The target is a DUF2508 domain-containing protein from the Terrabacteria group, possibly one domain of a longer chain. Its binding site runs along a helix and into the loop that follows. The binder is an antibody Fv with a heavy chain (HC) and a light chain (LC), each numbered sequentially. All structures and effects described here come from computation, with no experimental measurement.

Target sequence: MLFSRKGKLKKEFDDKLVSSIKETKEALQSAKVIEELTADYNLNVIAERKRAESIHYYLYKEARVRHVLIK

Starting antibody: VH: EVQLQQSGAELVKPGASVKLSCKASGYTFTDYFIHWVKQRPGQGLEWIGLISSDFGATYYNEKFKTRATLTVDKSSSTAYMQLSSLTSEDSAVYYCARRDSYYGIKFFAVWGTGTTVTVSS VL: QIVLTQSPALMAASPGEKVTITCSVSSSVSSYRMHWYQQKSETSPKPWIYGSSNLVSGVPIRFSGSGSGTSYSLTISSLEAEDAATYYCQQQSGSEITFGGGTKLEIK

The two are predicted to dock like this:
Amino acid sequence: MLFSRKGKLKKEFDDKLVSSIKETKEALQSAKVIEELTADYNLNVIAERKRAESIHYYLYKEARVRHVLIK
Amino acid sequence: EVQLQQSGAELVKPGASVKLSCKASGYTFTDYFIHWVKQRPGQGLEWIGLISSDFGATYYNEKFKTRATLTVDKSSSTAYMQLSSLTSEDSAVYYCARRDSYYGIKFFAVWGTGTTVTVSS
Amino acid sequence: QIVLTQSPALMAASPGEKVTITCSVSSSVSSYRMHWYQQKSETSPKPWIYGSSNLVSGVPIRFSGSGSGTSYSLTISSLEAEDAATYYCQQQSGSEITFGGGTKLEIK
């Protein structure tokens, strides 16, 4: 059964969004562990965690707007 | 007051698994990591690993990586540690702990009440 | 693997005596990453000294900490009965968090 070109494009975008959310979650998890295990106050480590956090939550909000199921 | 209340003593057989709990109160649970520490009777302390209370991101001491599993439940402000394939070497008191930072220096400021695990045949 | 060796493992001293407990480290660590904990029988450890020399709030001023590199110490200038406990040093170097074996201090 053929599906419409609109349905195919939406699915492709949503699949890429889900993949990006998983990748940015892993990056955020890694940045938070590095920050916890950094014994000294380190502005670069803190900034990287904040960057990773902002990117991940932005993508998560986009998925909610698009009604994309995320696990 | 900041508290980490741990579950009660466990008596288990070799080869079994155990799941220990650590309930936090008096602070915003998701703002801190929870660390786990092992203390054998009359002996020193061994660091097991850590978990972020928000995402459940973990890092393990290599010695424990294959048998310890750390998890969190944000809704109940509770951290868990599961130990599998228990042996007599696992008989110990297990602590959860929170690190605080004073003037940029991080140390274990808050310790849980401890859970005694006894592995016997 | 960084090893912390505490000495002595067990000691006894009389009230009023000066007590020194040492923590030797297998390779140099920053003094800001060396900490001490006090643990009494049947209780959880308590933070005692952080960054090698800073007393945690509420710790009596008869306690002091010092050291650098591979050698650190905790000193009690005049021992009191309530100081009977086990003392642990702890370091962090990178992702490596390790503790000493402890020094049990008893009152004669």

Residues marked HC or LC belong to the antibody, and all others to the target. Each mutant is compared with the parent sequence, the best design up to that point. Initially, HC CDR2 lies against the helix around Gln29 and Lys32, HC Phe33, His35 and Arg99 converge on Glu36, and the LC meets Leu37, Ala39 and Asp40.

What happens with HC Phe33 to Leu, HC Thr58 to Tyr and LC Ser95 to Asp? Predicted affinity is lower. HC Phe33 packs against Lys32, Val33 and Glu36, while the other two residues only graze the target. Leucine may cover that patch less well than a flat ring, but the mutant cannot be placed reliably enough to tell.

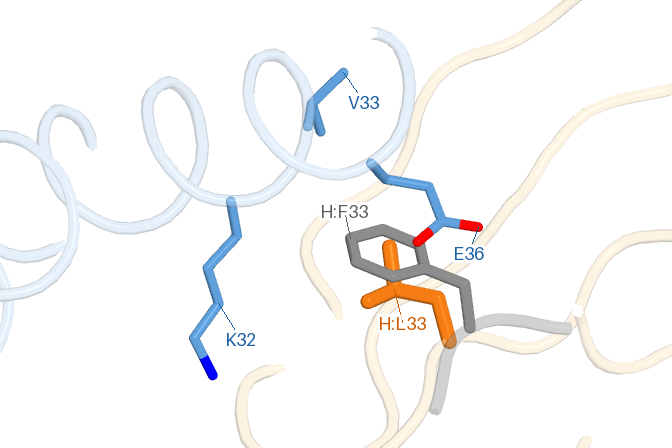
HC Phe33 to Leu beside Lys32, Val33 and Glu36, with the old side chain gray, the new one orange and target residues blue. Here and below, any dashes link polar atoms that lie close in one sampled model; the text goes by what most predictions agree on, which may be fewer bonds.

How does the combination of HC Ser52 to Lys, HC Phe55 to Tyr and HC Arg99 to Lys fare? It brings a large predicted loss. No dependable pose emerges to show what becomes of the HC Phe55 packing on the helix or the HC Arg99 salt bridge to Glu36. One plausible problem is repulsion between HC Lys52 and Lys32.

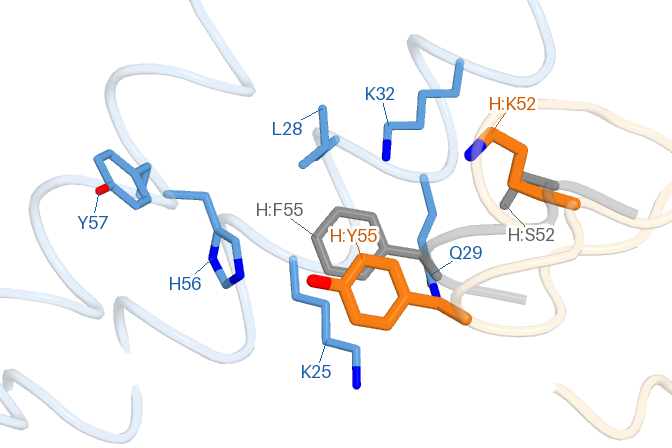
HC Phe55 to Tyr and HC Ser52 to Lys near Leu28, Gln29, Lys32 and His56.

What about HC Phe55 to Gly, HC Thr58 to His and LC Ser95 to Met? Predicted affinity is essentially unchanged. Glycine gives up the packing on Leu28, Gln29, Lys32 and His56, and the HC Arg99 salt bridge disappears. HC His58 still only brushes Val33. Possibly in compensation, LC Met95 packs on Leu37 and LC Tyr32 hydrogen-bonds to Asp40.

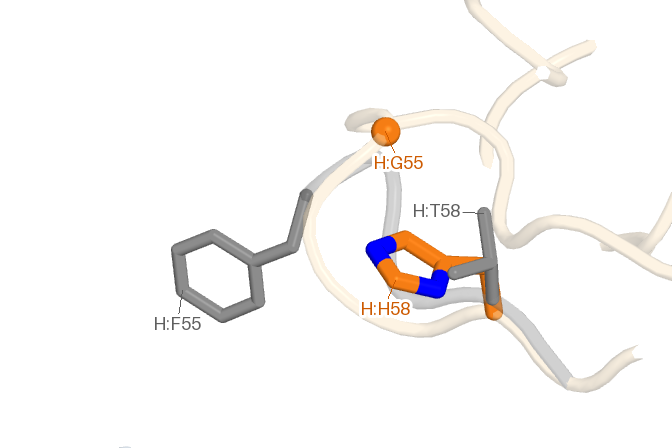
HC Phe55 to Gly and HC Thr58 to His, with the parent overlaid on the mutant's pose.

What follows from HC Ser52 to Asp, LC Arg33 to Tyr and LC Gly94 to Phe? The set is predicted to boost binding, and it becomes the parent sequence. HC Asp52 forms a salt bridge with Lys32, where serine made no lasting contact. LC Tyr33 trades a salt bridge with Asp40 for a hydrogen bond and packs on both Ala39 and Asp40. LC Phe94 lightly touches Ile34, Leu37 and Thr38. Any of the three could contribute.

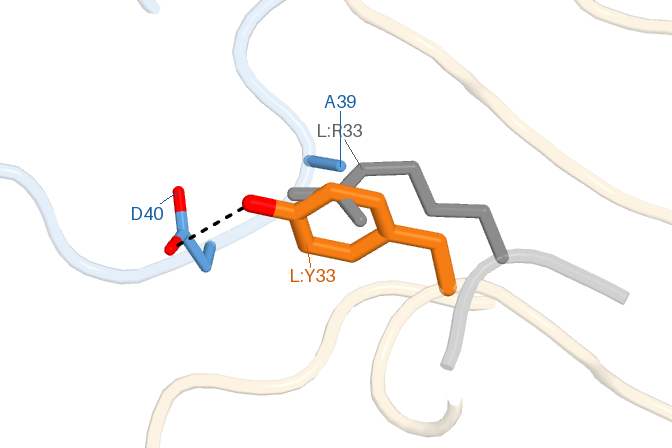
LC Arg33 to Tyr beside Ala39 and Asp40.

How does this parent respond to HC Phe33 to His, HC Leu50 to Tyr, HC Gly104 to Pro and LC Tyr33 to Pro? Predicted affinity is much lower. The mutant has no reliable pose, but all four original residues touch the target. HC Leu50 packs on Leu37, where tyrosine may be too bulky. Proline could distort the HC Gly104 backbone, which bonds to that of Tyr41, and cannot supply the LC Tyr33 hydroxyl.

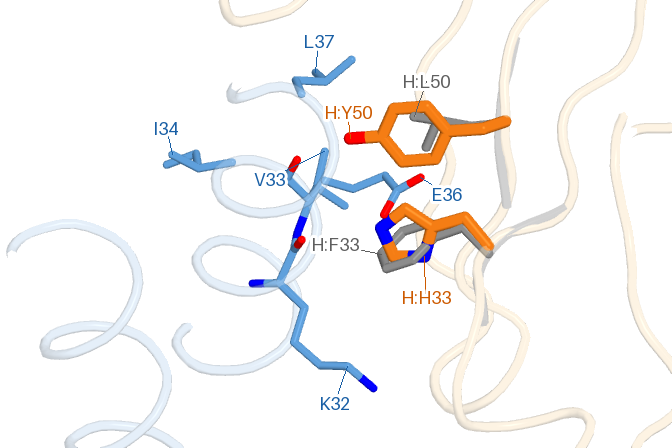
HC Phe33 to His and HC Leu50 to Tyr, overlaid on the parent's pose near Lys32, Val33, Glu36 and Leu37.

Suppose the mutations are HC Asp52 to Gly, HC Ala57 to Ile, HC Arg99 to Gln and LC Tyr33 to Trp? These are predicted to diminish binding sharply. The binding mode is unresolved, though the mutant lacks both a charge facing Lys32 and one near Glu36. Larger side chains might also crowd Gln29 and Asp40.

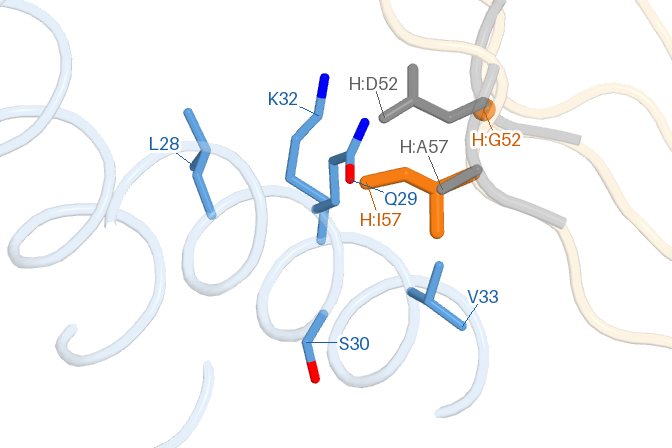
HC Ala57 to Ile and HC Asp52 to Gly, overlaid on the parent's pose near Gln29, Lys32 and Val33.

What is the effect of HC Phe33 to Gly, LC Tyr33 to Arg and LC Phe94 to Arg? The result is a predicted loss. HC Gly33 offers Glu36 a backbone hydrogen bond in place of the ring's packing. LC Arg33 restores the salt bridge to Asp40 but no longer packs on it, and LC Arg94 grazes only Leu37. Polar contacts seem a poor exchange for these three rings.

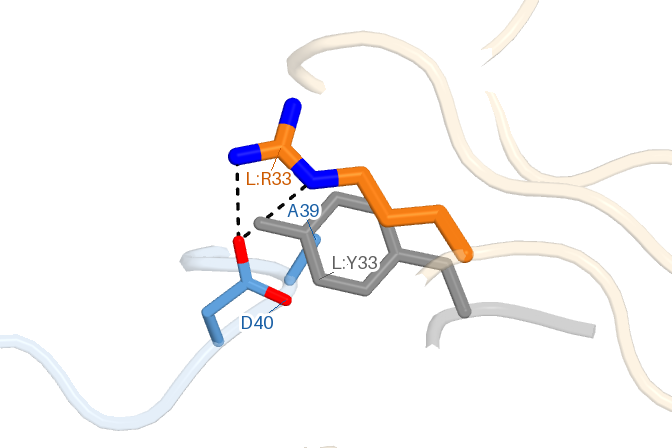
LC Tyr33 to Arg beside Ala39 and Asp40.

And HC Leu50 to Ala, HC Arg99 to Pro and LC Gln92 to Met? Predicted affinity is far lower. HC Ala50 no longer reaches Leu37, while HC Pro99 and LC Met92 lose the hydrogen bonds to the backbones of Glu36 and Leu37, respectively. LC Tyr33 also loses its bond to Asp40. The end of the helix, with its exposed backbone, appears to favor hydrogen-bond donors.

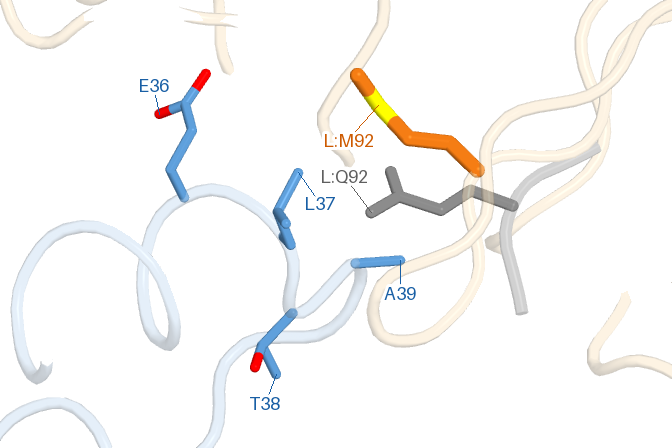
LC Gln92 to Met beside Glu36, Leu37, Thr38 and Ala39.

Where do HC Phe33 to Glu, HC Ile105 to Arg and LC Ser95 to Ile lead? They lead to a steep predicted loss, with no trustworthy pose. The latter two positions have only marginal contacts in the parent. HC Glu33 is a natural suspect, since it replaces a packing ring with a negative charge next to Glu36.

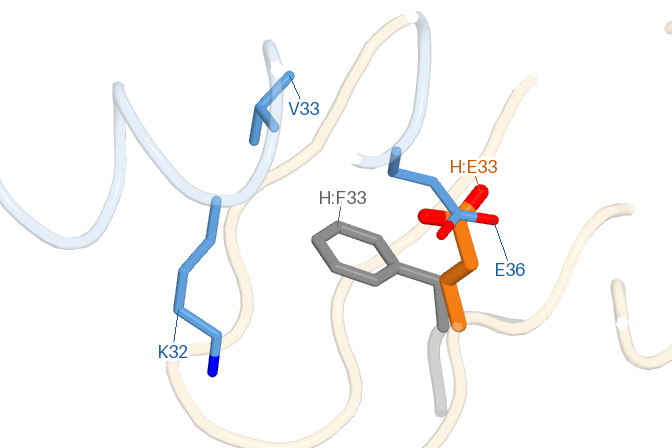
HC Phe33 to Glu, overlaid on the parent's pose beside Lys32, Val33 and Glu36.

What comes of HC Phe33 to Tyr, HC Ile105 to Val, HC Lys106 to Tyr and LC Ser95 to Ile? This mutant is predicted to diminish binding greatly, and its placement is uncertain. In the parent, HC Lys106 hydrogen-bonds to the backbones of Glu35 and Thr38, a role tyrosine is unlikely to reproduce. The extra hydroxyl on HC Tyr33 might also fit poorly.

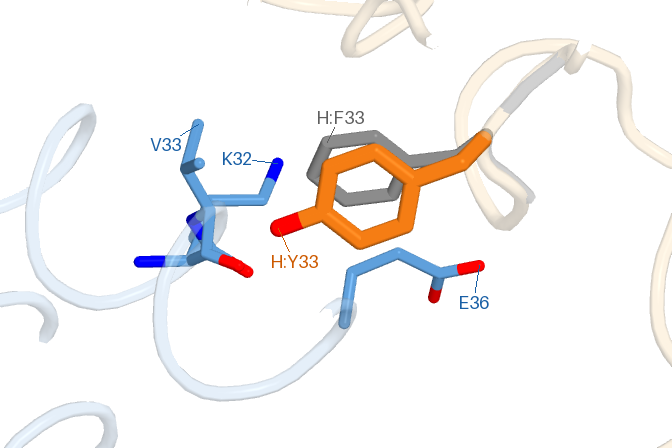
HC Phe33 to Tyr, overlaid on the parent's pose beside Lys32, Val33 and Glu36.

How do HC Ser53 to Pro, HC Phe55 to Ile, HC Tyr102 to Glu and LC Tyr32 to Ser perform? They give a predicted gain and are carried forward. HC Ile55 loses Lys25 but keeps the packing on Leu28, Gln29 and Lys32 and a backbone hydrogen bond to Gln29. The other three make no steady contact before or after. HC Asp52 now also packs on Lys32, and the HC Lys106 backbone bonds to that of Ala39, so the benefit may come indirectly through loop shape.

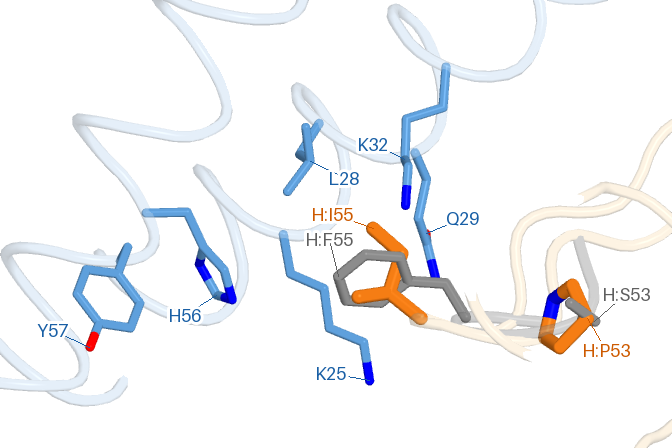
HC Phe55 to Ile and HC Ser53 to Pro near Lys25, Leu28, Gln29 and Lys32.

What if HC Tyr32 to His is joined by the reversions HC Ile55 to Phe, LC Ser32 to Tyr and LC Tyr33 to Arg? Predicted affinity is lower. HC Phe55 makes the same contacts as isoleucine, HC His32 stays clear of the target, and LC Tyr32 just reaches Asp40. The clearest change is that LC Arg33 again swaps packing and a hydrogen bond on Asp40 for a salt bridge, hinting that tyrosine suits this spot better.

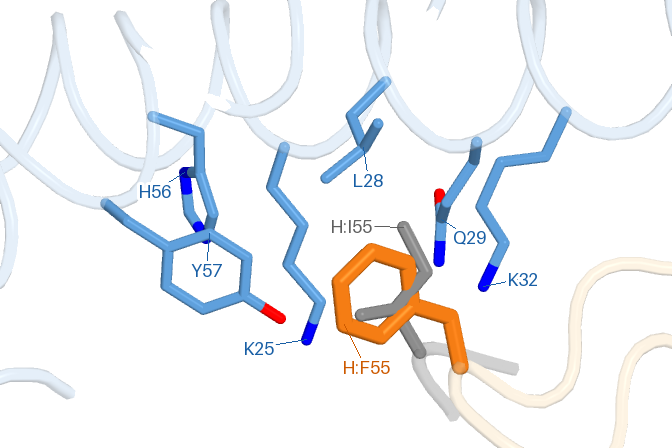
HC Ile55 to Phe near Leu28, Gln29 and Lys32.

What do HC Phe33 to Glu, HC Ile55 to Asp, LC Gln92 to Leu and LC Ser95 to Phe do together? A large predicted loss follows. The pose is undetermined, but two hydrophobic residues that pack on the helix have become acidic, and LC Leu92 has no amide to bond with the Leu37 backbone.

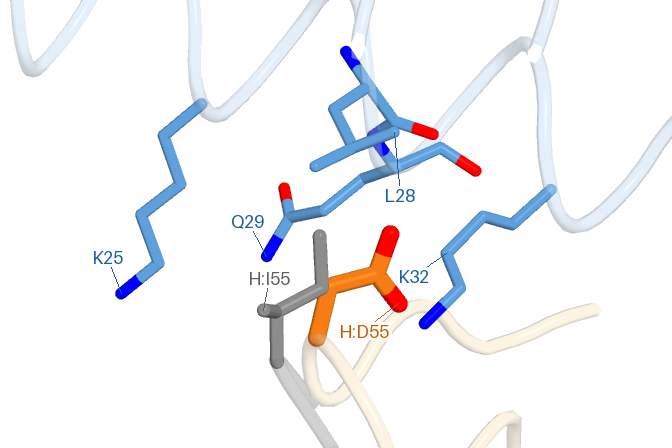
HC Ile55 to Asp, overlaid on the parent's pose near Lys25, Leu28, Gln29 and Lys32.

How about HC Asp52 to Leu, HC Asp54 to Phe, LC Gln92 to Leu and LC Ile97 to Tyr? Predicted affinity is drastically lower. Both salt bridges to Lys32 vanish, although HC Leu52 still packs there. LC Leu92 keeps its packing but loses the bond to Leu37, and hydrogen bonds to Ala39, Asp40 and Tyr41 go too. LC Tyr97 packs on Leu37 and bonds to the Glu36 backbone, apparently too little to compensate.

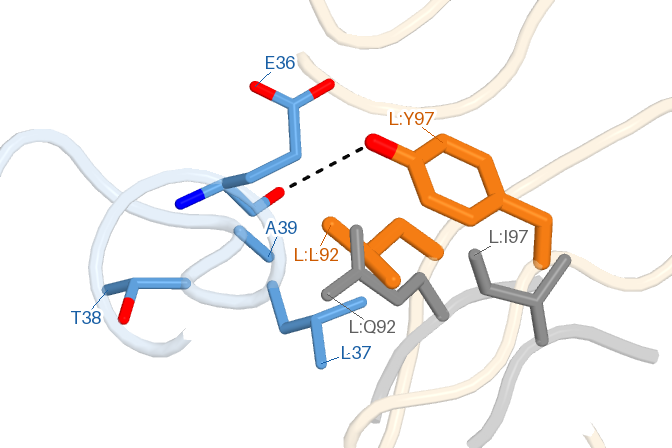
LC Gln92 to Leu and LC Ile97 to Tyr beside Glu36, Leu37, Thr38 and Ala39.

What results from HC Arg99 to Lys, HC Tyr103 to Gly and HC Phe107 to Tyr? Predicted affinity holds about level, and the parent sequence stays. HC Lys99 bonds to the Glu36 backbone where arginine formed a salt bridge. The other two positions remain out of steady contact, and LC Tyr33 loses its hydrogen bond to Asp40.

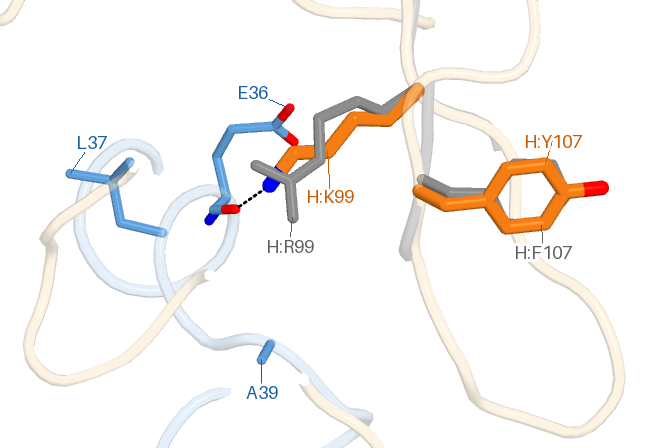
HC Arg99 to Lys and HC Phe107 to Tyr near Glu36, Leu37 and Ala39.

What if HC Arg99 to Lys and HC Tyr103 to Gly come with LC Glu96 to Asp instead? This set is predicted to boost binding and is kept. HC Lys99 again bonds to the Glu36 backbone. HC Lys106 adds a bond to the Asp40 backbone and packs on Tyr41, and LC Phe94 packs on Ile34, while HC Gly104 loses its bond to Tyr41 and LC Gln92 its packing on Ala39. The difference from the previous mutant lies in gaining LC Asp96, retaining HC Phe107, or both. Neither makes steady contact, so the reason is unclear.

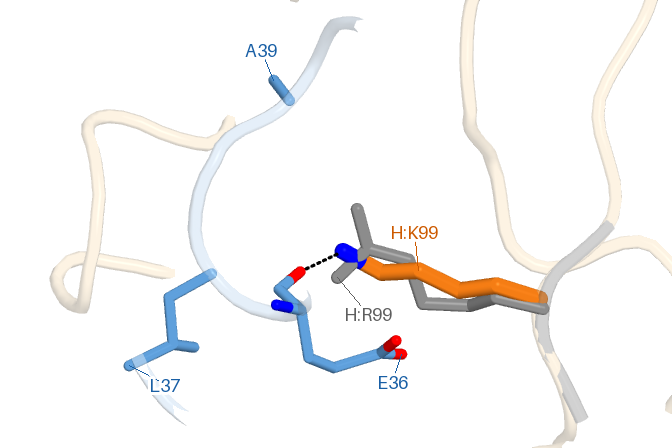
HC Arg99 to Lys near Glu36, Leu37 and Ala39.

This last mutant is the best design overall. Its predicted affinity is far higher than the starting antibody's, and its interface is modelled with moderate confidence.

Final antibody: VH: EVQLQQSGAELVKPGASVKLSCKASGYTFTDYFIHWVKQRPGQGLEWIGLIDPDIGATYYNEKFKTRATLTVDKSSSTAYMQLSSLTSEDSAVYYCARKDSEGGIKFFAVWGTGTTVTVSS VL: QIVLTQSPALMAASPGEKVTITCSVSSSVSSSYMHWYQQKSETSPKPWIYGSSNLVSGVPIRFSGSGSGTSYSLTISSLEAEDAATYYCQQQSFSDITFGGGTKLEIK

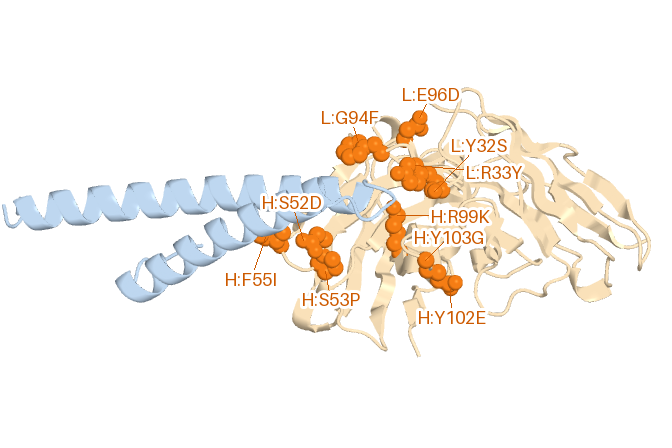
The final complex, with the target pale blue, the antibody pale orange and side chains that differ from the start as orange spheres.

Because mutations always come in groups, preferences at single positions are inferences. Along the helix, the predictions favor acidic HC Asp52 and Asp54 around Lys32, with hydrophobic packing from HC Phe33, Leu50 and Ile55 and LC Phe94. Toward the helix end and loop, they favor hydrogen-bond donors: HC His35 and a lysine or arginine at HC 99 for Glu36, LC Gln92 and HC Lys106 for the exposed backbone, and LC Tyr33 for Asp40. They argue against replacing HC Phe33, putting acidic residues on the hydrophobic contacts, removing the charges that face Lys32, or swapping backbone-binding donors for proline or other nonpolar residues.